Substitutions in an antibody Fv against an Iapetusvirus virion structural protein

Target, the virion structural protein or possibly one domain of it: MSEVNTLMVNPGSAWYYRPSWYATIEDHMYLFRDTTNSELVTVADIDRHRYEADFYGYLRDVHEIKQPQYWYVILRTNHMTSPQEFGADNQAIYLPKTAVVDRVMELFKTAKGIG

Starting antibody: VH: QVQLQESGPGLVKPSETLSLTCTVSGGSISNSSYYWGWIRQPPGKGLEWIGSIQHSGSTNYNPSLKSRVTISVDTSKNQFSLKMNSMTAADTAVYYCARRDPGFGPIGDHFFFGAFEYWGQGTLVTVSS VL: QSALTQPPSVSGAPGQRVAISCTGSSADVLDDAFVHWYQQLPRTAPKLLIYGNNKRPSGVPDRFSGSQSGTSASLVITGLQPEDEADYFCQSIDDDLDGGVFGTGTKVTVL

The site combines helical residues, including Y17, P19, S20, Y22, R60, Q84 and K112, with loop residues such as R18, D54 and S82. At the start, VL CDR-L1 lies against R18, P19, S20 and K112, VH CDR-H1 reaches D54 and Q84, and VH CDR-H3 spans Y22 and the stretch from T81 to Q84.

Antibody residues always carry VH or VL and are numbered sequentially along each chain; residues without a prefix belong to the target. Each variant is made from, and compared with, the best design so far, called the template. All structures and binding changes here are computed, and none is confirmed by measurement.

1. Q: What follows from VH H55S in CDR-H2 together with VH G114H in CDR-H3? A: Computed binding goes up, and this variant becomes the template. VH H55 hydrogen-bonds to R60 and rests against it, whereas the serine only grazes it. VH H114 reaches Y17, which the glycine does not, while VH F104 lets go of that tyrosine. Ring-to-ring contact may help, but neither substitution can be credited alone.

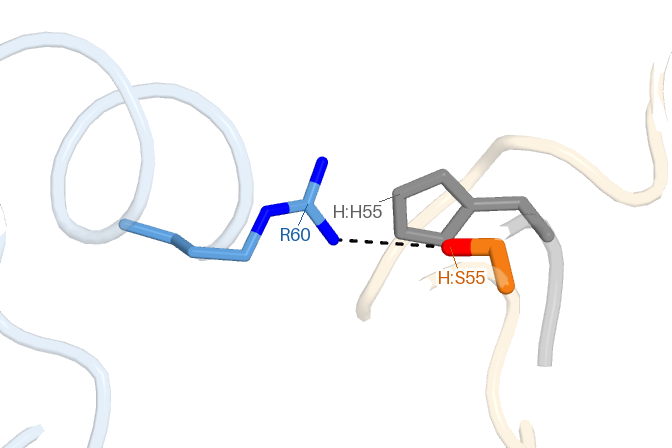
VH H55S beside target R60, with the old side chain gray, the new one orange and target residues blue. In every panel, a dashed line is a polar contact in that particular model; the text follows the consensus of the predictions, so the two can differ.

2. Q: How does CDR-L1 respond to VL D32Y with VL F34W? A: The predicted loss is large, and no reliable binding pose emerges. In the template, VL D32 hydrogen-bonds to R18 and S20 and forms a salt bridge with K112, while VL F34 lies against P19 and Y22. Both replacements add bulk and one removes a charge, but this pair cannot show which matters.

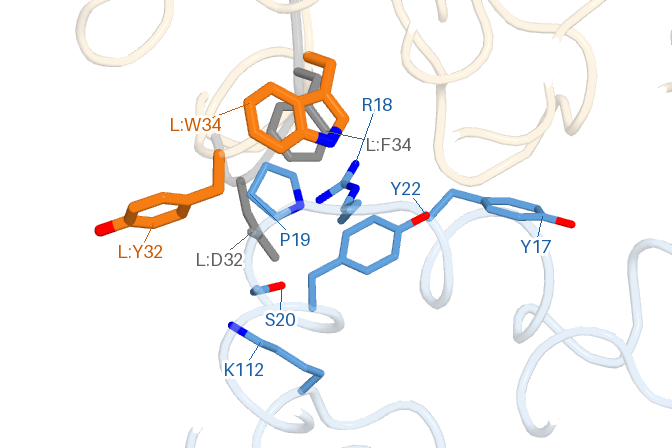
VL D32Y and VL F34W with target R18, P19, S20, Y22 and K112.

3. Q: What about VH G105N and VH F111P, both in CDR-H3? A: Computed binding stays about level, so the template stands. The asparagine finds T81, and VH H110 gains a hydrogen bond there, while the proline gives up the phenylalanine's contact with S82. The gains and losses may cancel, or these contacts may count for little.

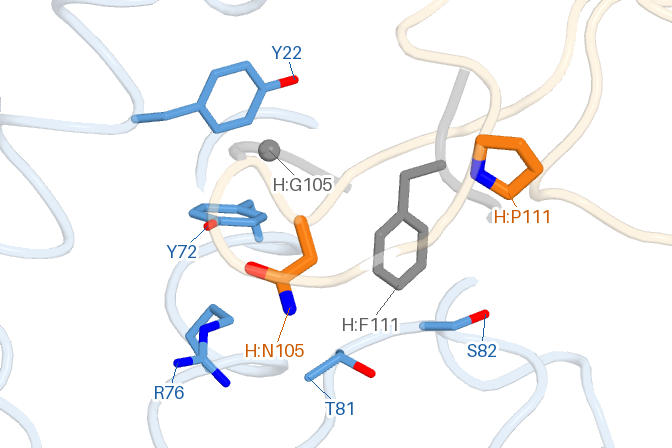
VH G105N and VH F111P with target Y22, T81 and S82.

4. Q: What does a hydroxyl group do in CDR-L1, through VL A33S? A: No real change in binding is predicted, and the substitution is not kept. The alanine only brushes P19, whereas the serine hydrogen-bonds to R18. A new hydrogen bond need not pay, perhaps because both partners must give up water to make it.

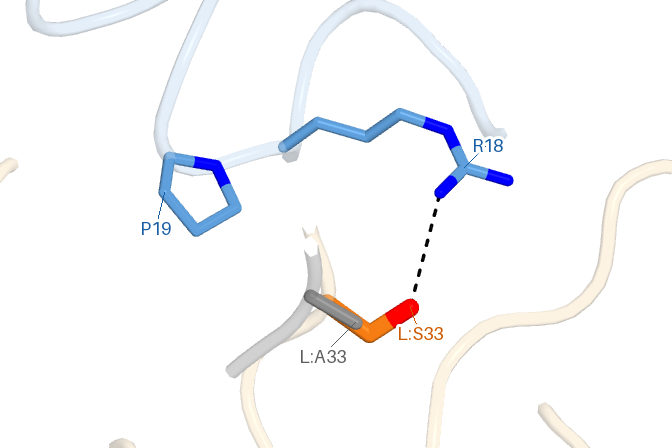
VL A33S with target R18 and P19.

5. Q: Where do VH F111E in CDR-H3 and VL F34Y in CDR-L1 lead? A: The variant is expected to bind about as well as the template, which remains. VL Y34 covers P19 and Y22 just as phenylalanine does, and VH E111 loses touch with S82. Together with variant 3, this suggests that the ring of VH F111 is dispensable.

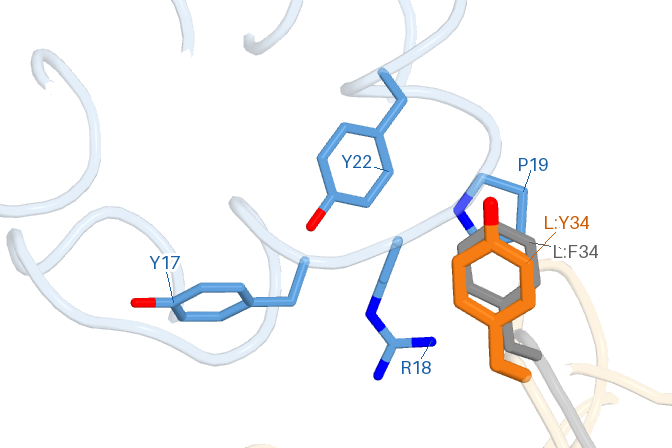
VL F34Y with target P19 and Y22.

6. Q: And what of VL D32Y on its own? A: Computed binding goes down sharply, again with no trustworthy pose. This substitution is therefore enough to account for variant 2, leaving the effect of VL F34W unknown. A short, negative side chain seems well matched to the pocket formed by R18, S20 and K112. Tyrosine cannot make the salt bridge and may be too large.

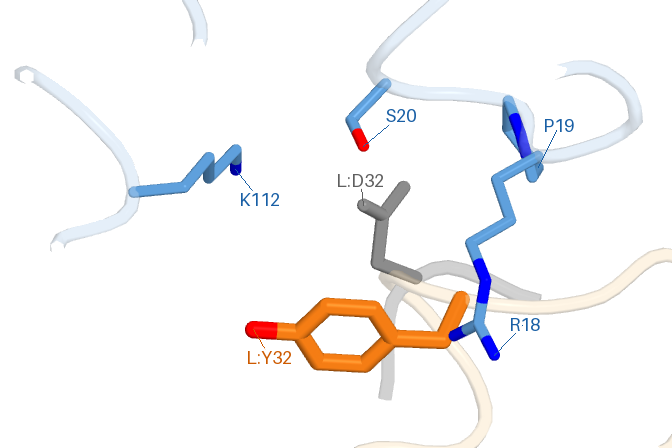
VL D32Y with target R18, S20 and K112.

7. Q: How do VH R100W in CDR-H3 and VL F34E in CDR-L1 fare? A: They bring a predicted loss and are dropped. VL E34 still touches P19 but not Y22, which both phenylalanine and tyrosine reach, so an aromatic ring probably suits this patch better. VH position 100 has no stable target contact with either side chain, though tryptophan could disturb the loop from within.

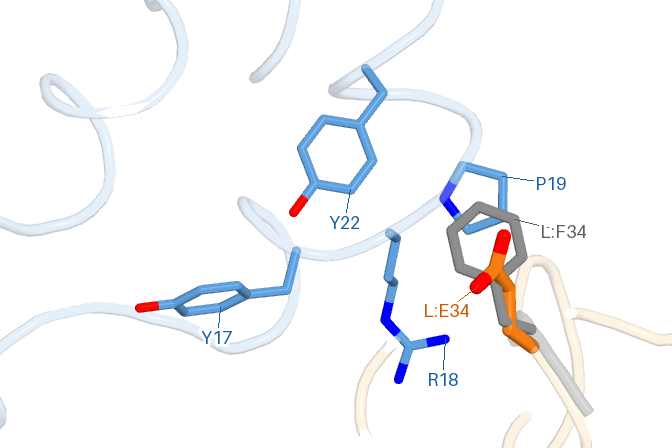
VL F34E with target P19 and Y22.

8. Q: What happens with VH Y35T in CDR-H1 and VH H114V in CDR-H3? A: Predicted binding is essentially unchanged, and the template stays. The threonine loses the tyrosine's faint contacts with Y17 and P68. The valine no longer reaches Y17, but neighbouring VH F113 now does. One ring may be standing in for another, so histidine itself appears replaceable.

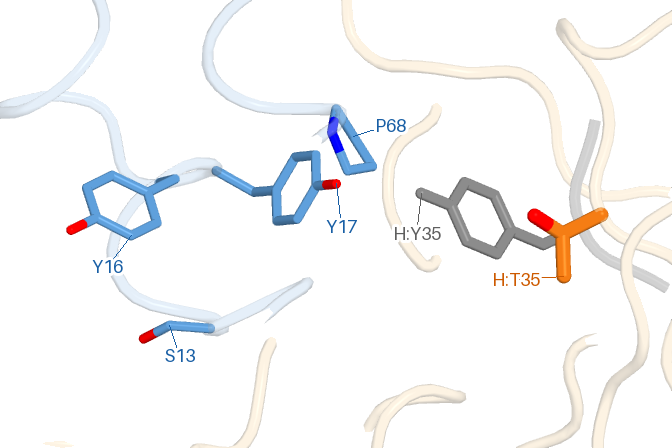
VH Y35T with target Y17 and P68.

9. Q: What is the effect of VL A33Y in CDR-L1 with VL D95P in CDR-L3? A: This is expected to be a stronger binder, and it becomes the template. VL Y33 lies across W15, Y17 and R18, hydrogen-bonding to R18 and the W15 backbone. VL P95 trades the aspartate's salt bridge with R18 for contact with A14, and VL D32 now pairs with R18. Serine at VL position 33 also bonds to R18 without a predicted gain, so the ring's broad reach is a plausible contributor, though the proline may share the credit.

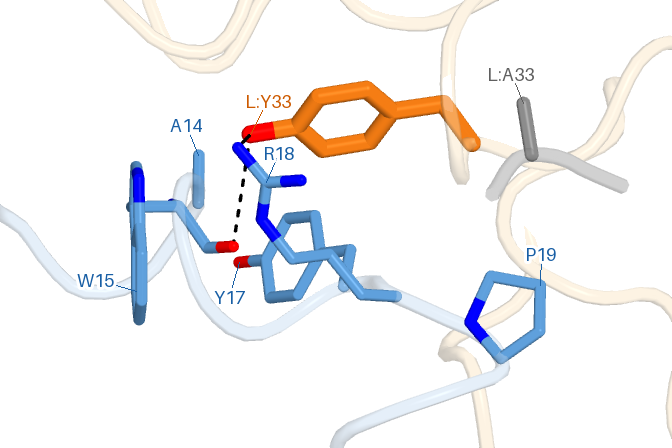
VL A33Y with target W15, Y17 and R18.

10. Q: What comes of VH P106L alone, in the middle of CDR-H3? A: There is a predicted gain, and the leucine joins the template. The proline sits against Y22, yet the leucine makes no lasting target contact, so the contacts do not explain the result. Removing proline's backbone constraint may let the loop settle differently.

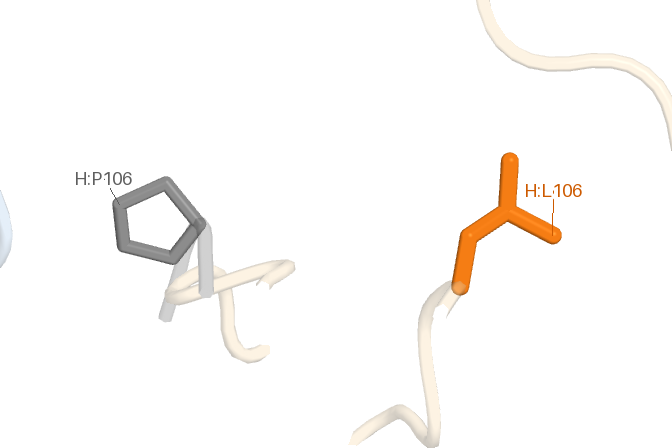
VH P106L, with the old binder overlaid on the new pose and no target residue near enough to draw.

11. Q: How does the Fv respond to VH Y34Q in CDR-H1 and VH F104W in CDR-H3? A: Computed binding goes down steeply, and both are discarded. The shorter glutamine loses the tyrosine's hydrogen bond to Q84, and the tryptophan meets S82 where phenylalanine meets P83. Across the interface, VL Y33 stops resting on W15. Either substitution could be unsettling the fit around P83 and Q84.

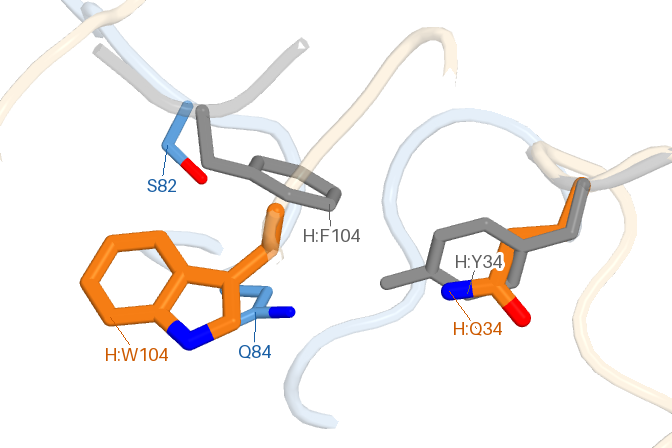
VH F104W and VH Y34Q with target S82 and Q84, the old binder overlaid on the new pose.

12. Q: What results from VH S32G in CDR-H1 combined with VH L106P? A: The variant is expected to be a much weaker binder and is set aside. Glycine keeps the backbone hydrogen bond to D54 but lacks the hydroxyl that bonds to D54 and R60. The restored proline returns to Y22, and VH G103 bonds there too, while VL Y33 loses its hold on W15. The two substitutions cannot be separated here.

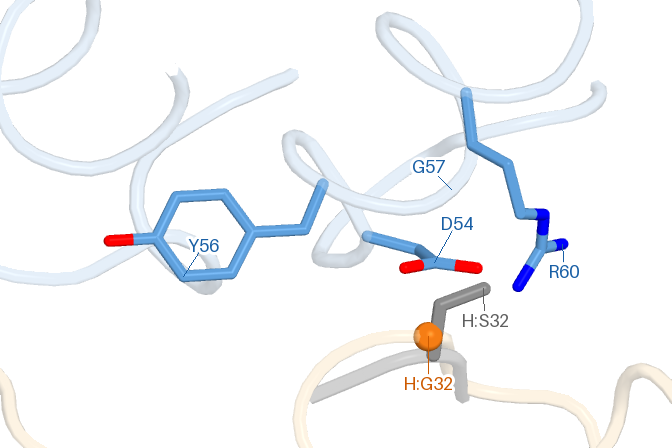
VH S32G with target D54 and R60.

13. Q: And if VH L106P is paired with VL G100A in CDR-L3? A: A large predicted loss follows, leaving the template in place. VL position 100 makes no persistent target contact either way. Once more the proline and VH G103 engage Y22 while VL Y33 parts from W15. Read alongside variants 10 and 12, this points to the proline, which may favor a loop placement that costs contacts elsewhere.

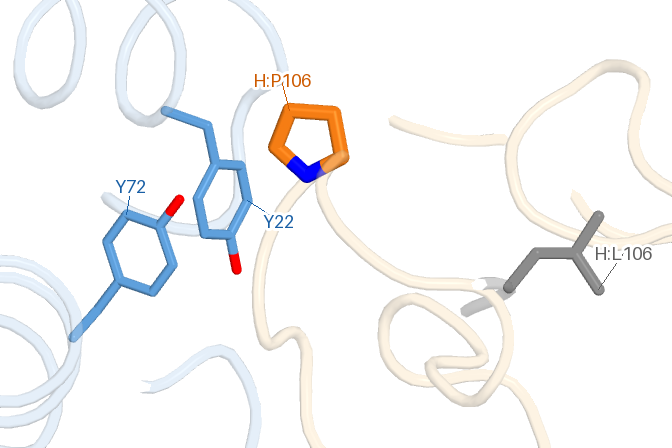
VH L106P with target Y22 and Y72, the old binder overlaid on the new pose.

14. Q: What does VH S32G do alongside VL G99A in CDR-L3? A: Computed binding goes down, and neither is kept. The serine's side-chain bonds to D54 and R60 vanish again, and the alanine only skims A14. VL Y33 loses its bond to W15 and its contact with Y17. Both variants with this glycine point toward a useful hydroxyl, although neither tests it alone.

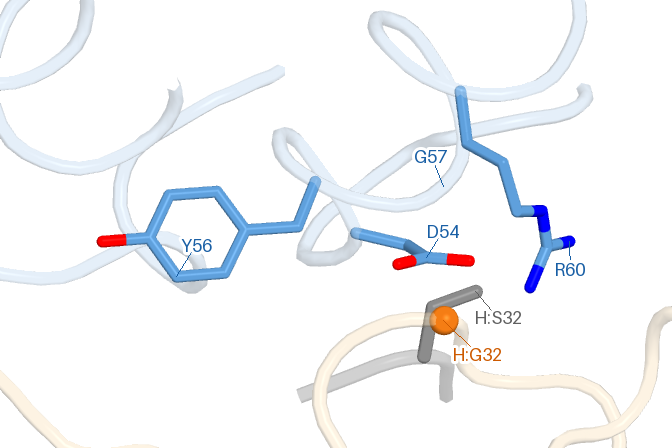
VH S32G with target D54, G57 and R60.

15. Q: What do the CDR-H3 aspartates VH H110D and VH F112D bring? A: They bring a heavy predicted loss, so the template holds. Neither position keeps a regular target contact before or after, yet VH S32 loses a hydrogen bond to D54 and VL Y33 leaves W15. The effect looks indirect: the added charges may reshape the loop or be repelled by nearby E85.

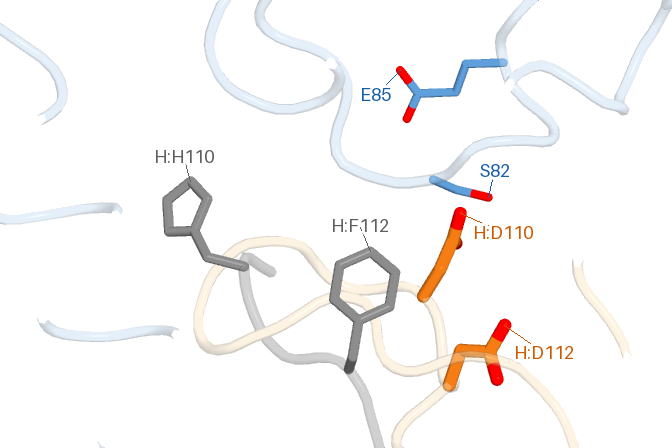
VH F112D and VH H110D with target S82 and E85, the old binder overlaid on the new pose.

16. Q: How do VH S30Y in CDR-H1 and VH F104Q in CDR-H3 compare with the template? A: The variant is expected to be a weaker binder and is not carried forward. VH Y30 merely grazes D54, as serine does. VH Q104 exchanges the phenylalanine's firm contact with P83 for glancing ones along T81, S82 and P83. A ring against proline is often a favorable pairing, so its removal is the likelier cause.

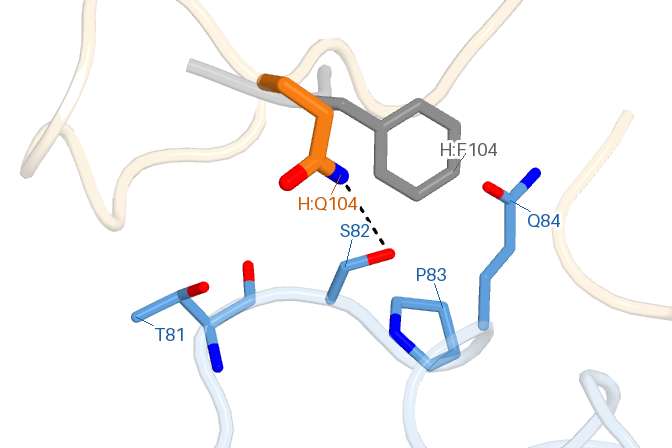
VH F104Q with target T81, S82 and P83.

17. Q: What is the result of VH H110P alone in CDR-H3? A: Computed binding goes down greatly, and the proline is rejected. The histidine has no sustained target contact, and the proline only brushes Y22 and Y72. However, the whole pose shifts: VH S32 loses a bond to D54 and VL Y33 comes away from W15. As in variant 15, this position probably matters through the shape of the loop.

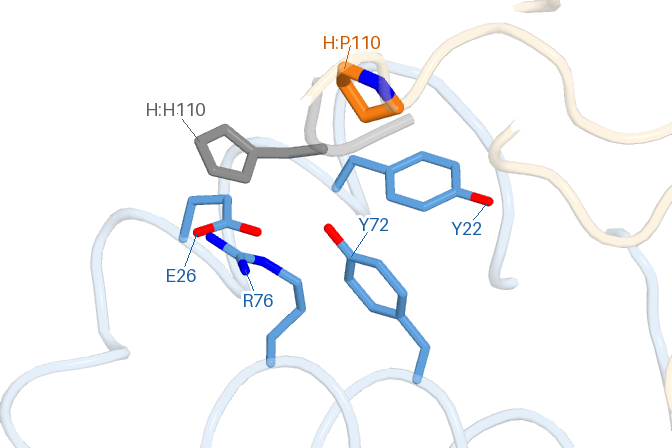
VH H110P with target Y22 and Y72.

The best design overall is variant 10, which carries VH H55S, VH P106L, VH G114H, VL A33Y and VL D95P. It is expected to be a much stronger binder than the starting antibody, although confidence in its modelled interface is only moderate.

Final antibody: VH: QVQLQESGPGLVKPSETLSLTCTVSGGSISNSSYYWGWIRQPPGKGLEWIGSIQSSGSTNYNPSLKSRVTISVDTSKNQFSLKMNSMTAADTAVYYCARRDPGFGLIGDHFFFHAFEYWGQGTLVTVSS VL: QSALTQPPSVSGAPGQRVAISCTGSSADVLDDYFVHWYQQLPRTAPKLLIYGNNKRPSGVPDRFSGSQSGTSASLVITGLQPEDEADYFCQSIDPDLDGGVFGTGTKVTVL

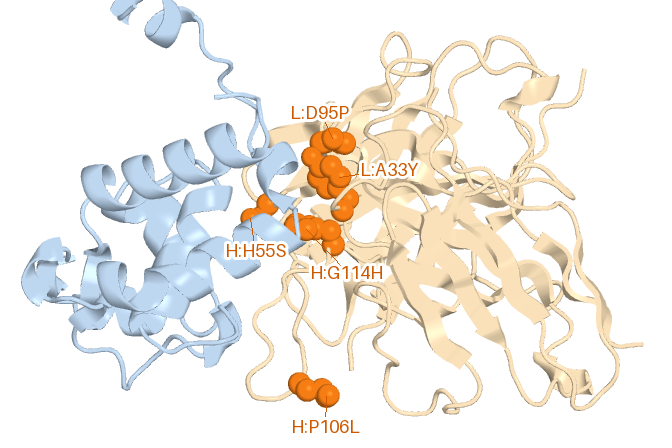
The whole final complex, with the target pale blue, the binder pale orange and side chains that differ from the start as orange spheres.

So what does this target want? The predictions favor an interface anchored by CDR-L1. The clearest requirement is the small, acidic VL D32 among R18, S20 and K112. Beside it they favor tyrosine at VL position 33, spread over W15, Y17 and R18, and phenylalanine or tyrosine at VL position 34, against P19 and Y22. VL P95 adds contact with A14, though its own contribution is not isolated.

On the heavy chain, the predictions favor keeping the hydroxyl of VH S32 for D54 and R60, VH Y34 for Q84, and the ring of VH F104 for P83, all on evidence from paired substitutions. Y17 appears to welcome a ring from VH H114 or VH F113, and leucine is preferred to proline at VH position 106.

The predictions argue against tyrosine at VL position 32, proline at VH position 106 or 110, and the aspartate pair at VH positions 110 and 112. They also favor checking the whole interface after any substitution, since CDR-H3 residues with no direct target contact can still affect whether VL Y33 stays on W15.